The target was a polymerase beta nucleotidyltransferase domain-containing protein from Actinomycetes, possibly just one domain of it.

Target sequence: MRTKEAVERLREIATGHDLRLVVLYGSRARGDAHTGSDWDIGYVPSTDVDHLSLLRDITEALTTDAVDVTDLSRASGLLRFRAASEGVVVWESTPGAFHDFAVAAALHWYDVEPTVRQAHDELLAGMS

Starting minibinder: MREEFREKLIEILEKYRDQSPKKYAKLMNELFELAFEVSGGDKKEAKKLFREFMDEYEEVRRR

Computed backbone of the complex, before any changes:
Amino acid sequence: MRTKEAVERLREIATGHDLRLVVLYGSRARGDAHTGSDWDIGYVPSTDVDHLSLLRDITEALTTDAVDVTDLSRASGLLRFRAASEGVVVWESTPGAFHDFAVAAALHWYDVEPTVRQAHDELLAGMS
Amino acid sequence: MREEFREKLIEILEKYRDQSPKKYAKLMNELFELAFEVSGGDKKEAKKLFREFMDEYEEVRRR
């Protein structure tokens, strides 16, 4: 199934499950996927969402079990930043949903990354 | 904010104004680096500036 067709089907599913944001990431978003590649799909719920029902609907719509569906509101900082950095926006329930998600993910990531990197660099500079 | 930093911000915002989504990571990295430089390494101020720079980008992009 081509990515464009998958995105169209995912938009219908997002509306049906009252999702705030749906992002496609990973190899299919980057454009380096092969036939057996997983569909990496992240979502942010507007309300409580039945994850298993959502997963079933996505699996049926994409006609494959090679899907990885993740609630980004509960995901690790690394996964949120990856989704924000390489993601194709499939669906936003309101304008700016992706922007808000991406800014929050980046702020969390940069808070951890620059602190660790800076401390490490200062130690190495002192040892030279 | 000093004029030299404002000029750098404008350059970054225009550089990515019409870019595809896959360059979003580069935009965020460049804006955070500028925010960190402007803040003199103060993380609280850098985070505030980064959010402001990203909001300004969103406004420019939508025009």
């Amino acid at each position: 199934m081509r990515t464009k067709e998958a995105v169209e089907r995912l938009r219908e599913i997002a509306t049906g499950h009252d999702l705030r944001l749906v992002v496609l990431y990973g190899s299919r978003a980057r454009g380096d996927a092969h036939t057996g590649s997983d569909w990496d799909i992240g979502y942010v719920p507007s309300t409580d969402v039945d994850h298993l029902s959502l997963l079933r609907d996505i699996t049926e719509a994409l006609t494959t079990d090679a899907v990885d569906v993740t609630d980004l509101s509960r995901a690790s900082g690394l996964l949120r930043f990856r989704a924000a950095s390489e993601g194709v926006v499939v669906w936003e329930s309101t304008p700016g949903a992706f922007h808000d998600f991406a800014v929050a993910a980046a702020l969390h990531w940069y808070d951890v990354e620059p602190t660790v990197r800076q401390a490490h660099d200062e130690l190495l500079a002192g040892m030279s | 904010m000093r004029e030299e930093f404002r000029e750098k911000l404008i350059e970054i915002l225009e550089k990515y104004r019409d870019q595809s989504p896959k360059k979003y990571a580069k935009l965020m990295n460049e804006l955070f680096e500028l925010a960190f430089e402007v803040s003199g390494g103060d993380k609280k101020e850098a985070k505030k500036l980064f959010r402001e720079f990203m909001d300004e980008y969103e406004e420019v992009r939508r025009r």

Every structure and outcome here reflects a computed view of the interface, and none was measured in a lab.

## Design 1: positions 24 and 32

Changing binder tyrosine 24 to leucine and phenylalanine 32 to tyrosine seemed to help predicted binding. In the binder's loop, Tyr24 had rested against target Phe98 and Ala102, and the smaller leucine kept only Phe98. On helix 2, either ring at position 32 lay against target Tyr110. These contacts did not explain the gain. Both edits entered the baseline, the best design so far, on which each new design was built.

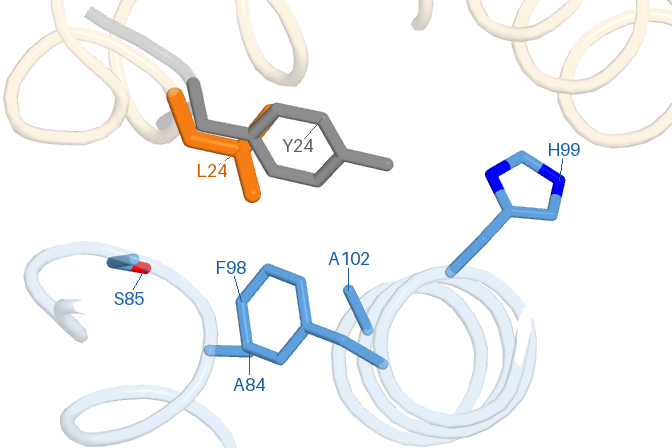
Tyrosine 24 to leucine, with the old side chain gray, the new one orange, and target residues including Phe98 and Ala102 blue. Dashes in these pictures mark polar contacts in a single prediction; the discussion ignores those that don't recur across predictions.

## Design 2: positions 28 and 43

For methionine 28 to isoleucine with lysine 43 to leucine, the predicted binding verdict was unfavorable. Met28 on helix 2 had nestled against target Phe81 and Ala106, while Lys43 on helix 3 formed a salt bridge with target Asp111. The variant could not be placed reliably. Isoleucine branches near the backbone and leucine has no charge, so either edit could have been responsible. Neither was kept.

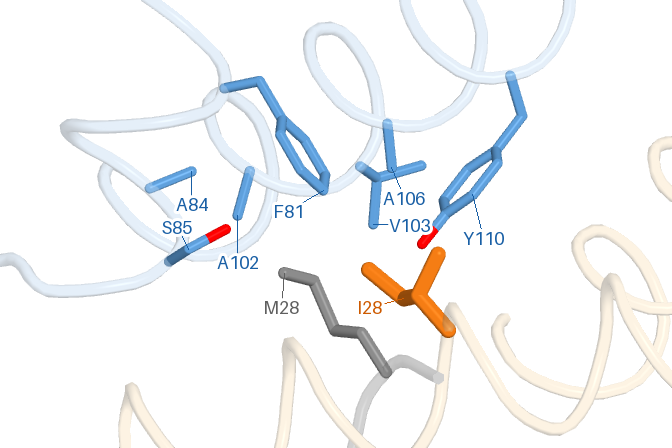
Methionine 28 to isoleucine, near target Phe81, Ala106 and Tyr110.

## Design 3: position 32

Predicted binding worsened on reverting tyrosine 32 to phenylalanine. The ring still met target Tyr110 and even added Val116, so the contacts offered no clear reason. This single edit did show that tyrosine was preferred here, and Tyr32 stayed.

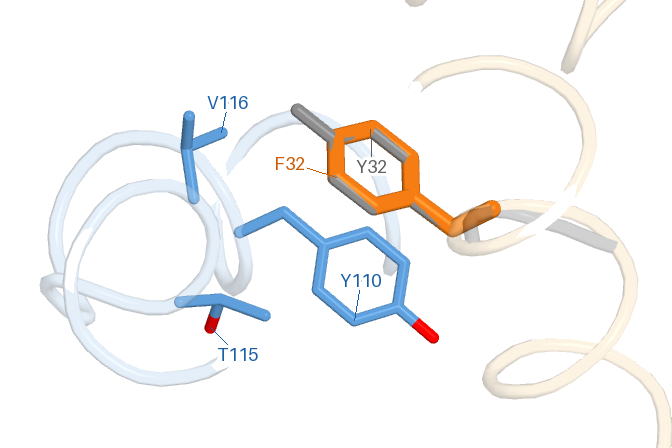
Tyrosine 32 to phenylalanine near target Tyr110 and Val116, with the old binder overlaid on the new pose.

## Design 4: positions 21 and 58

Changing proline 21 to glycine and glutamate 58 to tyrosine appeared to help modelled binding. Loop residue Pro21 had grazed target Ser85 and Gly87, and glycine brushed only Ser85. On helix 3, Tyr58 kept glutamate's contact with target His99, while also lying against Gly96 and hydrogen bonding to its backbone. A ring tipped with a hydroxyl plausibly suited that surface, though a freer loop may also have mattered. Both edits were carried forward.

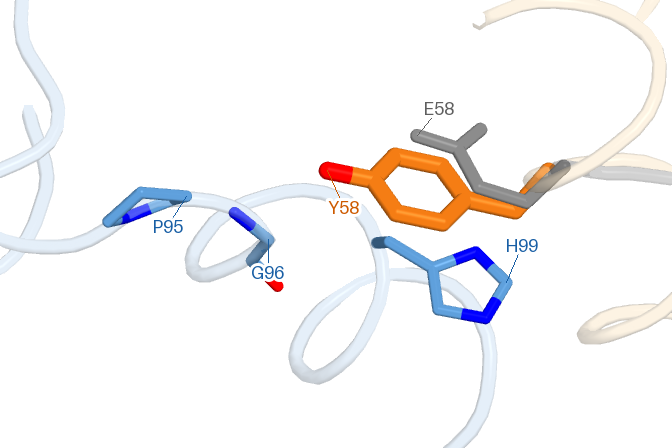
Glutamate 58 to tyrosine near target Gly96 and His99, with the old binder overlaid on the new pose.

## Design 5: positions 36 and 55

For phenylalanine 36 to glutamate with aspartate 55 to glycine, the computed verdict was strongly unfavorable. Phe36 on helix 2 had touched target His120 and Leu124, and Asp55 on helix 3 had hydrogen bonded to target His99. No dependable pose emerged. Possible causes included the new charge, the missing hydrogen bond partner and glycine's tendency to loosen helices. The baseline stood.

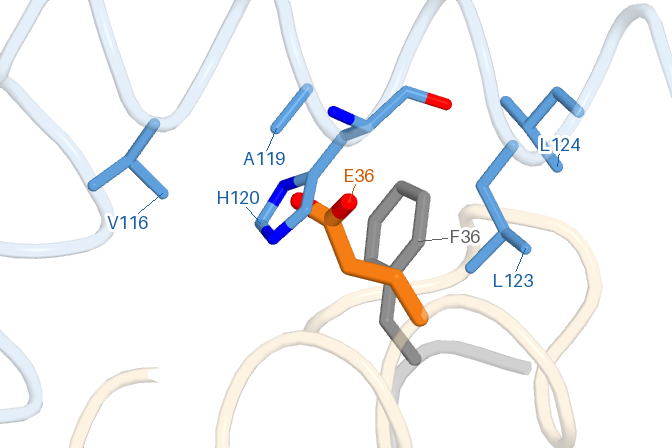
Phenylalanine 36 to glutamate, overlaid on the earlier pose near target His120 and Leu124.

## Design 6: position 20

Predicted binding with serine 20 changed to tyrosine worsened sharply. This loop serine had no consistent target partner, and the variant's placement was uncertain, leaving the drop unexplained. The edit was not taken into this baseline.

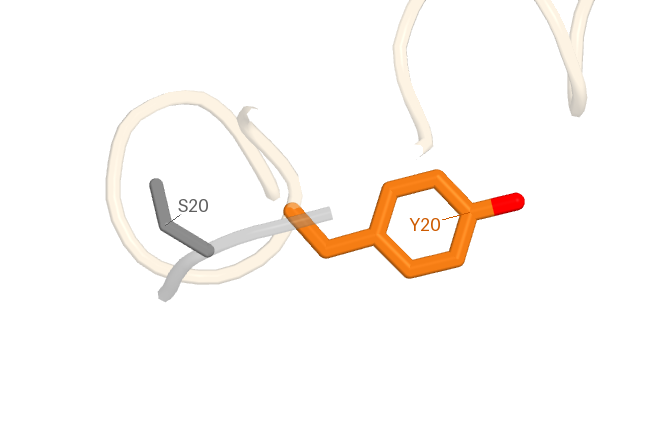
Serine 20 to tyrosine, overlaid on the earlier pose, with no target residue close enough to draw.

## Design 7: positions 32 and 50

Changing tyrosine 32 to glutamate and phenylalanine 50 to isoleucine seemed to hurt predicted binding badly. Both rings had pressed against target Leu107 and Tyr110, with Phe50 on helix 3 also covering target Val103 and Ala106. The variant had no reliable pose. Removing two aromatics from a largely hydrophobic face was the likely cause, although their shares could not be separated. Both edits were dropped.

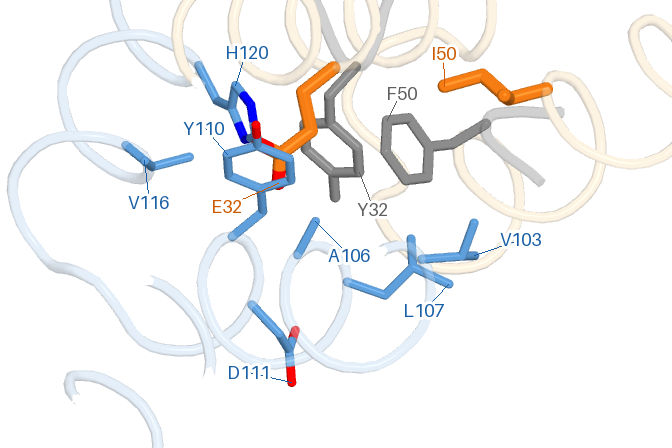
Tyrosine 32 to glutamate and phenylalanine 50 to isoleucine, overlaid on the earlier pose near target Leu107 and Tyr110.

## Design 8: positions 33 and 41

For glutamate 33 to arginine with glycine 41 to glutamate, the modelled verdict was very unfavorable. Glu33 on helix 2 had no lasting target contact, and loop residue Gly41 only skimmed target Leu124. Such sparse contacts did not explain why the variant could not be positioned confidently, though the loop may have needed glycine's flexibility. The baseline was unchanged.

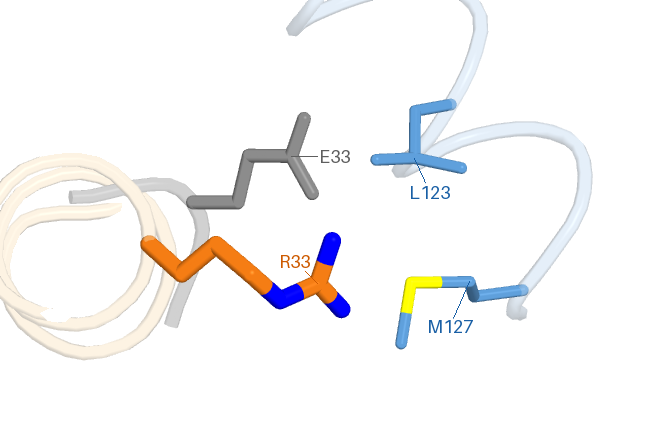
Glutamate 33 to arginine, near target Leu123 and Met127.

## Design 9: position 57

Predicted binding improved with tyrosine 57 changed to tryptophan. On helix 3, the tyrosine had no regular target partner, and tryptophan merely brushed target His99. The larger changes were in the binder's loop: Gly21 and Leu24 gained backbone-to-backbone hydrogen bonds with target Val89 and Ser85, respectively, and Lys23 bonded to the backbone of target Ala29. The bigger ring may therefore have acted indirectly, by altering how the binder sat. Trp57 joined the baseline.

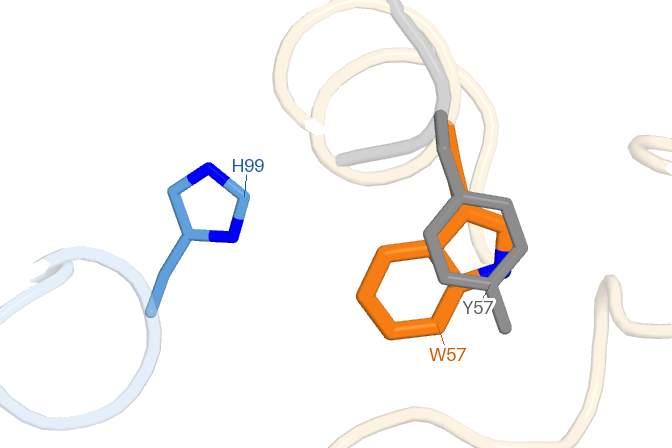
Tyrosine 57 to tryptophan, near target His99.

## Design 10: positions 33 and 58

Changing glutamate 33 to aspartate and tyrosine 58 to glutamate appeared to hurt computed binding greatly. Position 33 engaged the target in neither form. Glu58 still touched target His99 but lost the packing and hydrogen bond at Gly96. The binder shifted, and the loop's three new hydrogen bonds disappeared. That pointed toward position 58 without isolating it, and neither edit was kept.

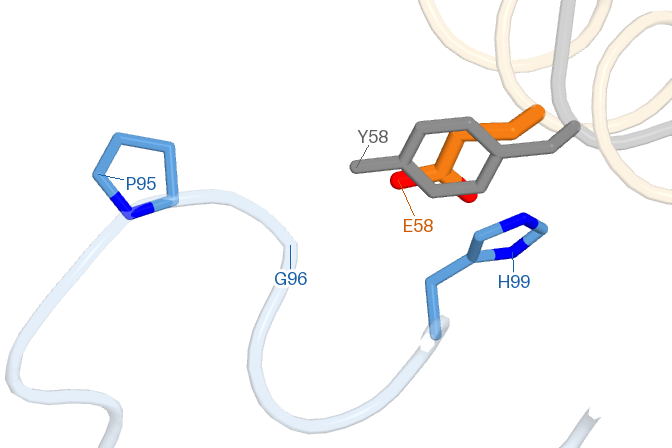
Tyrosine 58 to glutamate, near target Pro95, Gly96 and His99.

## Design 11: position 23

For lysine 23 to glycine, the predicted verdict was favorable. The lysine's bond to target Ala29 gave way to a backbone-to-backbone hydrogen bond with target Gly87, and binder Leu24 gained another with target Ala84. Glycine has no side chain and permits unusual backbone angles, which probably let the loop lie closer to the target's main chain. Gly23 was carried forward.

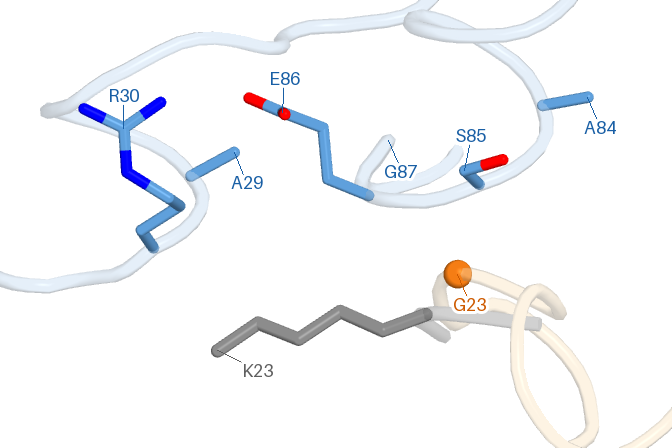
Lysine 23 to glycine, near target Ala29, Ala84 and Gly87.

## Design 12: positions 47 and 50

With lysine 47 changed to leucine and phenylalanine 50 to tyrosine, modelled binding worsened severely. On helix 3, Leu47 still met target Leu107 but could not replace lysine's salt bridge to Asp111. Tyr50 kept the same neighbors while bringing a hydroxyl into a mostly nonpolar patch. Binder Met28 also traded target Ala102 and Ala106 for Ser85. Either the lost charge or the added hydroxyl could have been costly, and both edits were discarded.

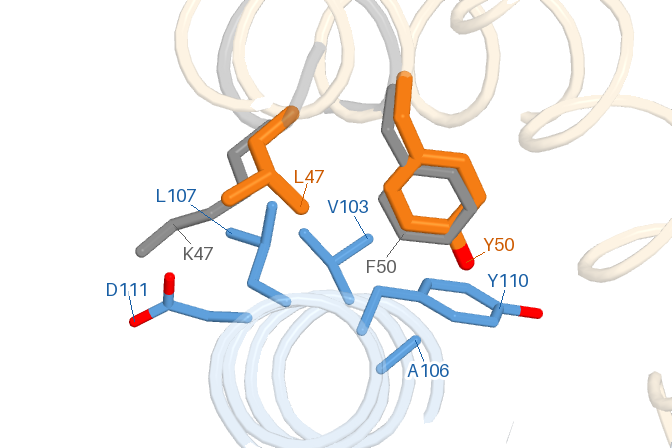
Lysine 47 to leucine and phenylalanine 50 to tyrosine, near target Leu107, Tyr110 and Asp111.

## Design 13: position 20

On the current baseline, changing serine 20 to tyrosine seemed to do little to predicted binding. Where serine had no stable partner, tyrosine lay against target Glu92, Phe98 and His99, hydrogen bonding to Glu92 and the His99 backbone. Binder Met28 lost target Ala106, perhaps offsetting those gains. The edit was not kept, but the contrast with design 6 showed how much its effect depended on the surrounding sequence.

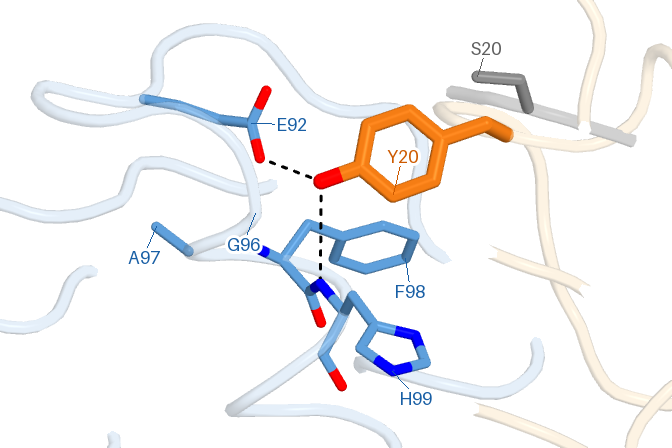
Serine 20 to tyrosine, near target Glu92, Phe98 and His99.

## Design 14: position 23

For glycine 23 to isoleucine, the computed verdict was heavily unfavorable. Isoleucine reached target Phe98, but the loop lost its backbone hydrogen bonds to target Ala84, Ser85, Gly87 and Val89. Together with the lysine result, this suggested that a large side chain here obstructed close backbone pairing. Gly23 stayed.

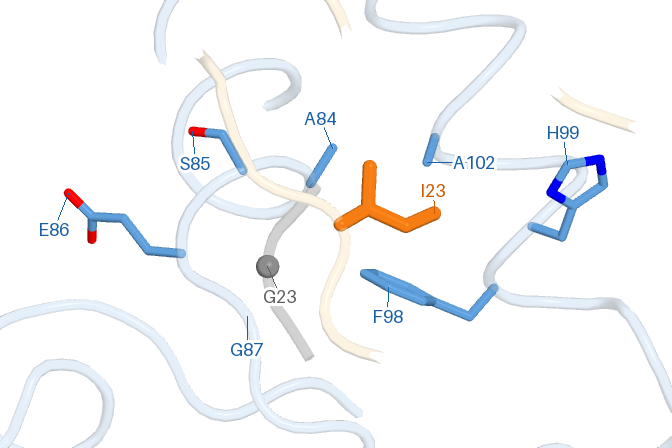
Glycine 23 to isoleucine, near target Ser85, Gly87 and Phe98.

## Design 15: positions 20 and 25

With serine 20 changed to tyrosine and alanine 25 to tyrosine, predicted binding improved. Tyr20 made the same contacts as in design 13. On helix 2, Tyr25 kept alanine's packing and backbone bond with target Ser85 and added target Phe81. The gain came despite binder Met28 losing target Ala106 and binder Arg51 losing target Val103.

Since Tyr20 alone had been neutral on this baseline, Tyr25 made the difference, plausibly through ring-to-ring packing. Whether it needed Tyr20 was untested. Both were carried forward.

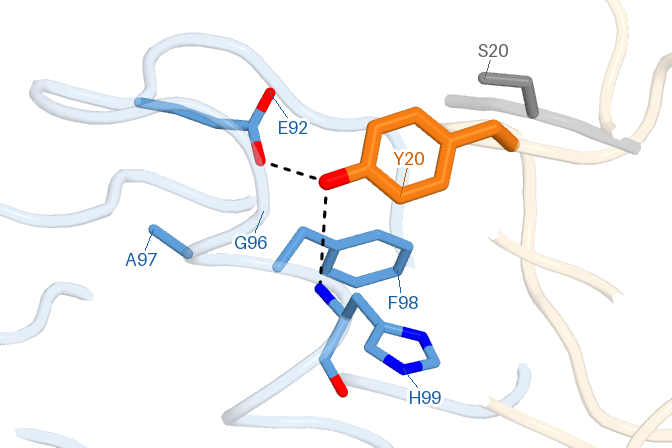
Serine 20 to tyrosine, beside target Glu92, Gly96, Phe98 and His99.

## Design 16: positions 36 and 43

Changing phenylalanine 36 to glutamine and lysine 43 to asparagine appeared to leave modelled binding about the same. Phe36 no longer had a consistent target contact, and glutamine made none. Lys43 had bonded to the backbone of target Asp111, and asparagine also hydrogen bonded to that residue, which may explain the tolerance. The baseline was retained.

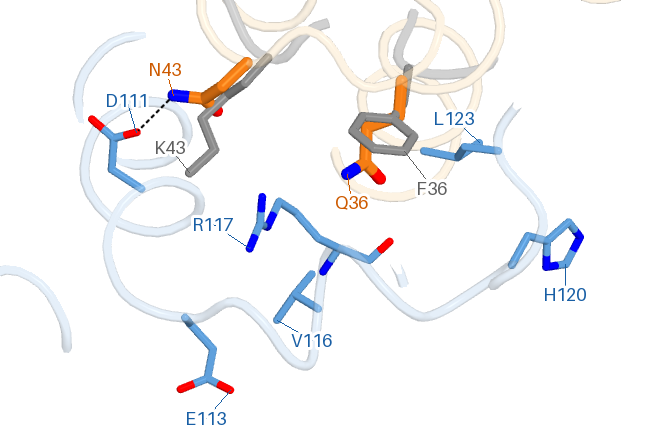
Phenylalanine 36 to glutamine and lysine 43 to asparagine, near target Asp111, Val116 and His120.

## Design 17: positions 28 and 43

For methionine 28 to valine with lysine 43 to proline, the predicted verdict was strongly unfavorable. The shorter valine touched target Phe81 and Tyr110 but no longer reached Ala84 or Ala102. Proline lost the bond to target Asp111, and binder Asn29 lost its backbone bond to target Tyr110. Poorer packing and a proline disturbing helix 3 were both plausible causes. Neither edit was kept.

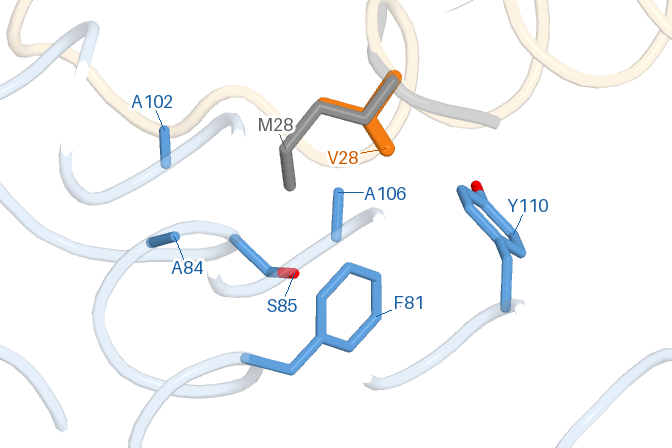
Methionine 28 to valine, near target Phe81, Ala84, Ala102 and Tyr110.

## Design 18: positions 28 and 54

With methionine 28 changed to leucine and methionine 54 to arginine, computed binding worsened steeply. Met28 had fitted among target Phe81, Ala84 and Ala102, while Met54 on helix 3 covered target His99 and Val103. No trustworthy pose remained. Leucine's branching may have fitted poorly, or arginine's charge may have been unwelcome beside Val103. Both edits were dropped.

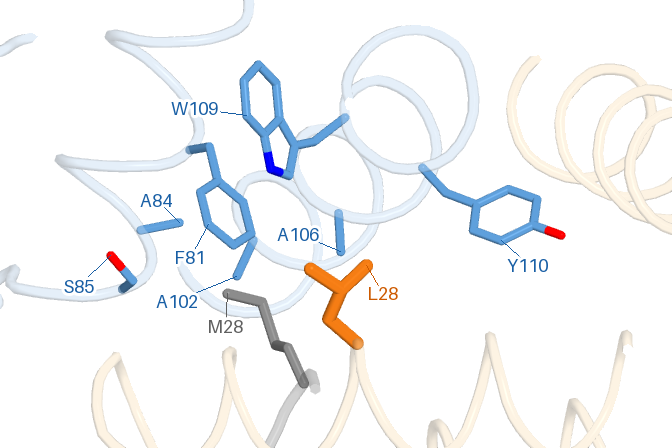
Methionine 28 to leucine, near target Phe81, Ala84 and Ala102.

## What the predictions favored

Design 15 was the best overall, with a confidently modelled interface and far better predicted binding than the start.

Final sequence: MREEFREKLIEILEKYRDQYGKGLYKLMNELYELAFEVSGGDKKEAKKLFREFMDEWYEVRRR

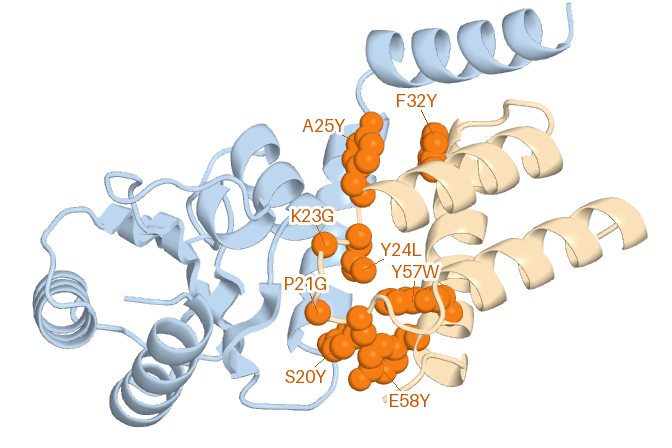
The final complex, with the target pale blue, the binder pale orange, and side chains that differ from the start as orange spheres.

The predictions favored a binder loop that paired backbone to backbone with target Ala84, Ser85, Gly87 and Val89. Binder Gly21, Gly23 and Leu24 supplied that pairing, apparently helped indirectly by Trp57, and glycine was clearly preferred at position 23.

Across the target's hydrophobic face, the favored binder had a flexible, unbranched Met28, aromatic Tyr25, Tyr32 and Phe50, and nonpolar Met54. Around them, binder Tyr20, Asp55 and Tyr58 hydrogen bonded to target Glu92, His99 and Gly96, respectively. Target Asp111 was met by a positive charge at binder position 47 and a hydrogen bond donor at 43.

The predictions argued most directly against bulk at position 23 and losing the hydroxyl at 32. Less certainly, because these edits came in pairs, they disfavored branched residues at 28, charges at 32 or 54, nonpolar residues at 43 or 47, and replacing Phe50, Asp55 or Tyr58.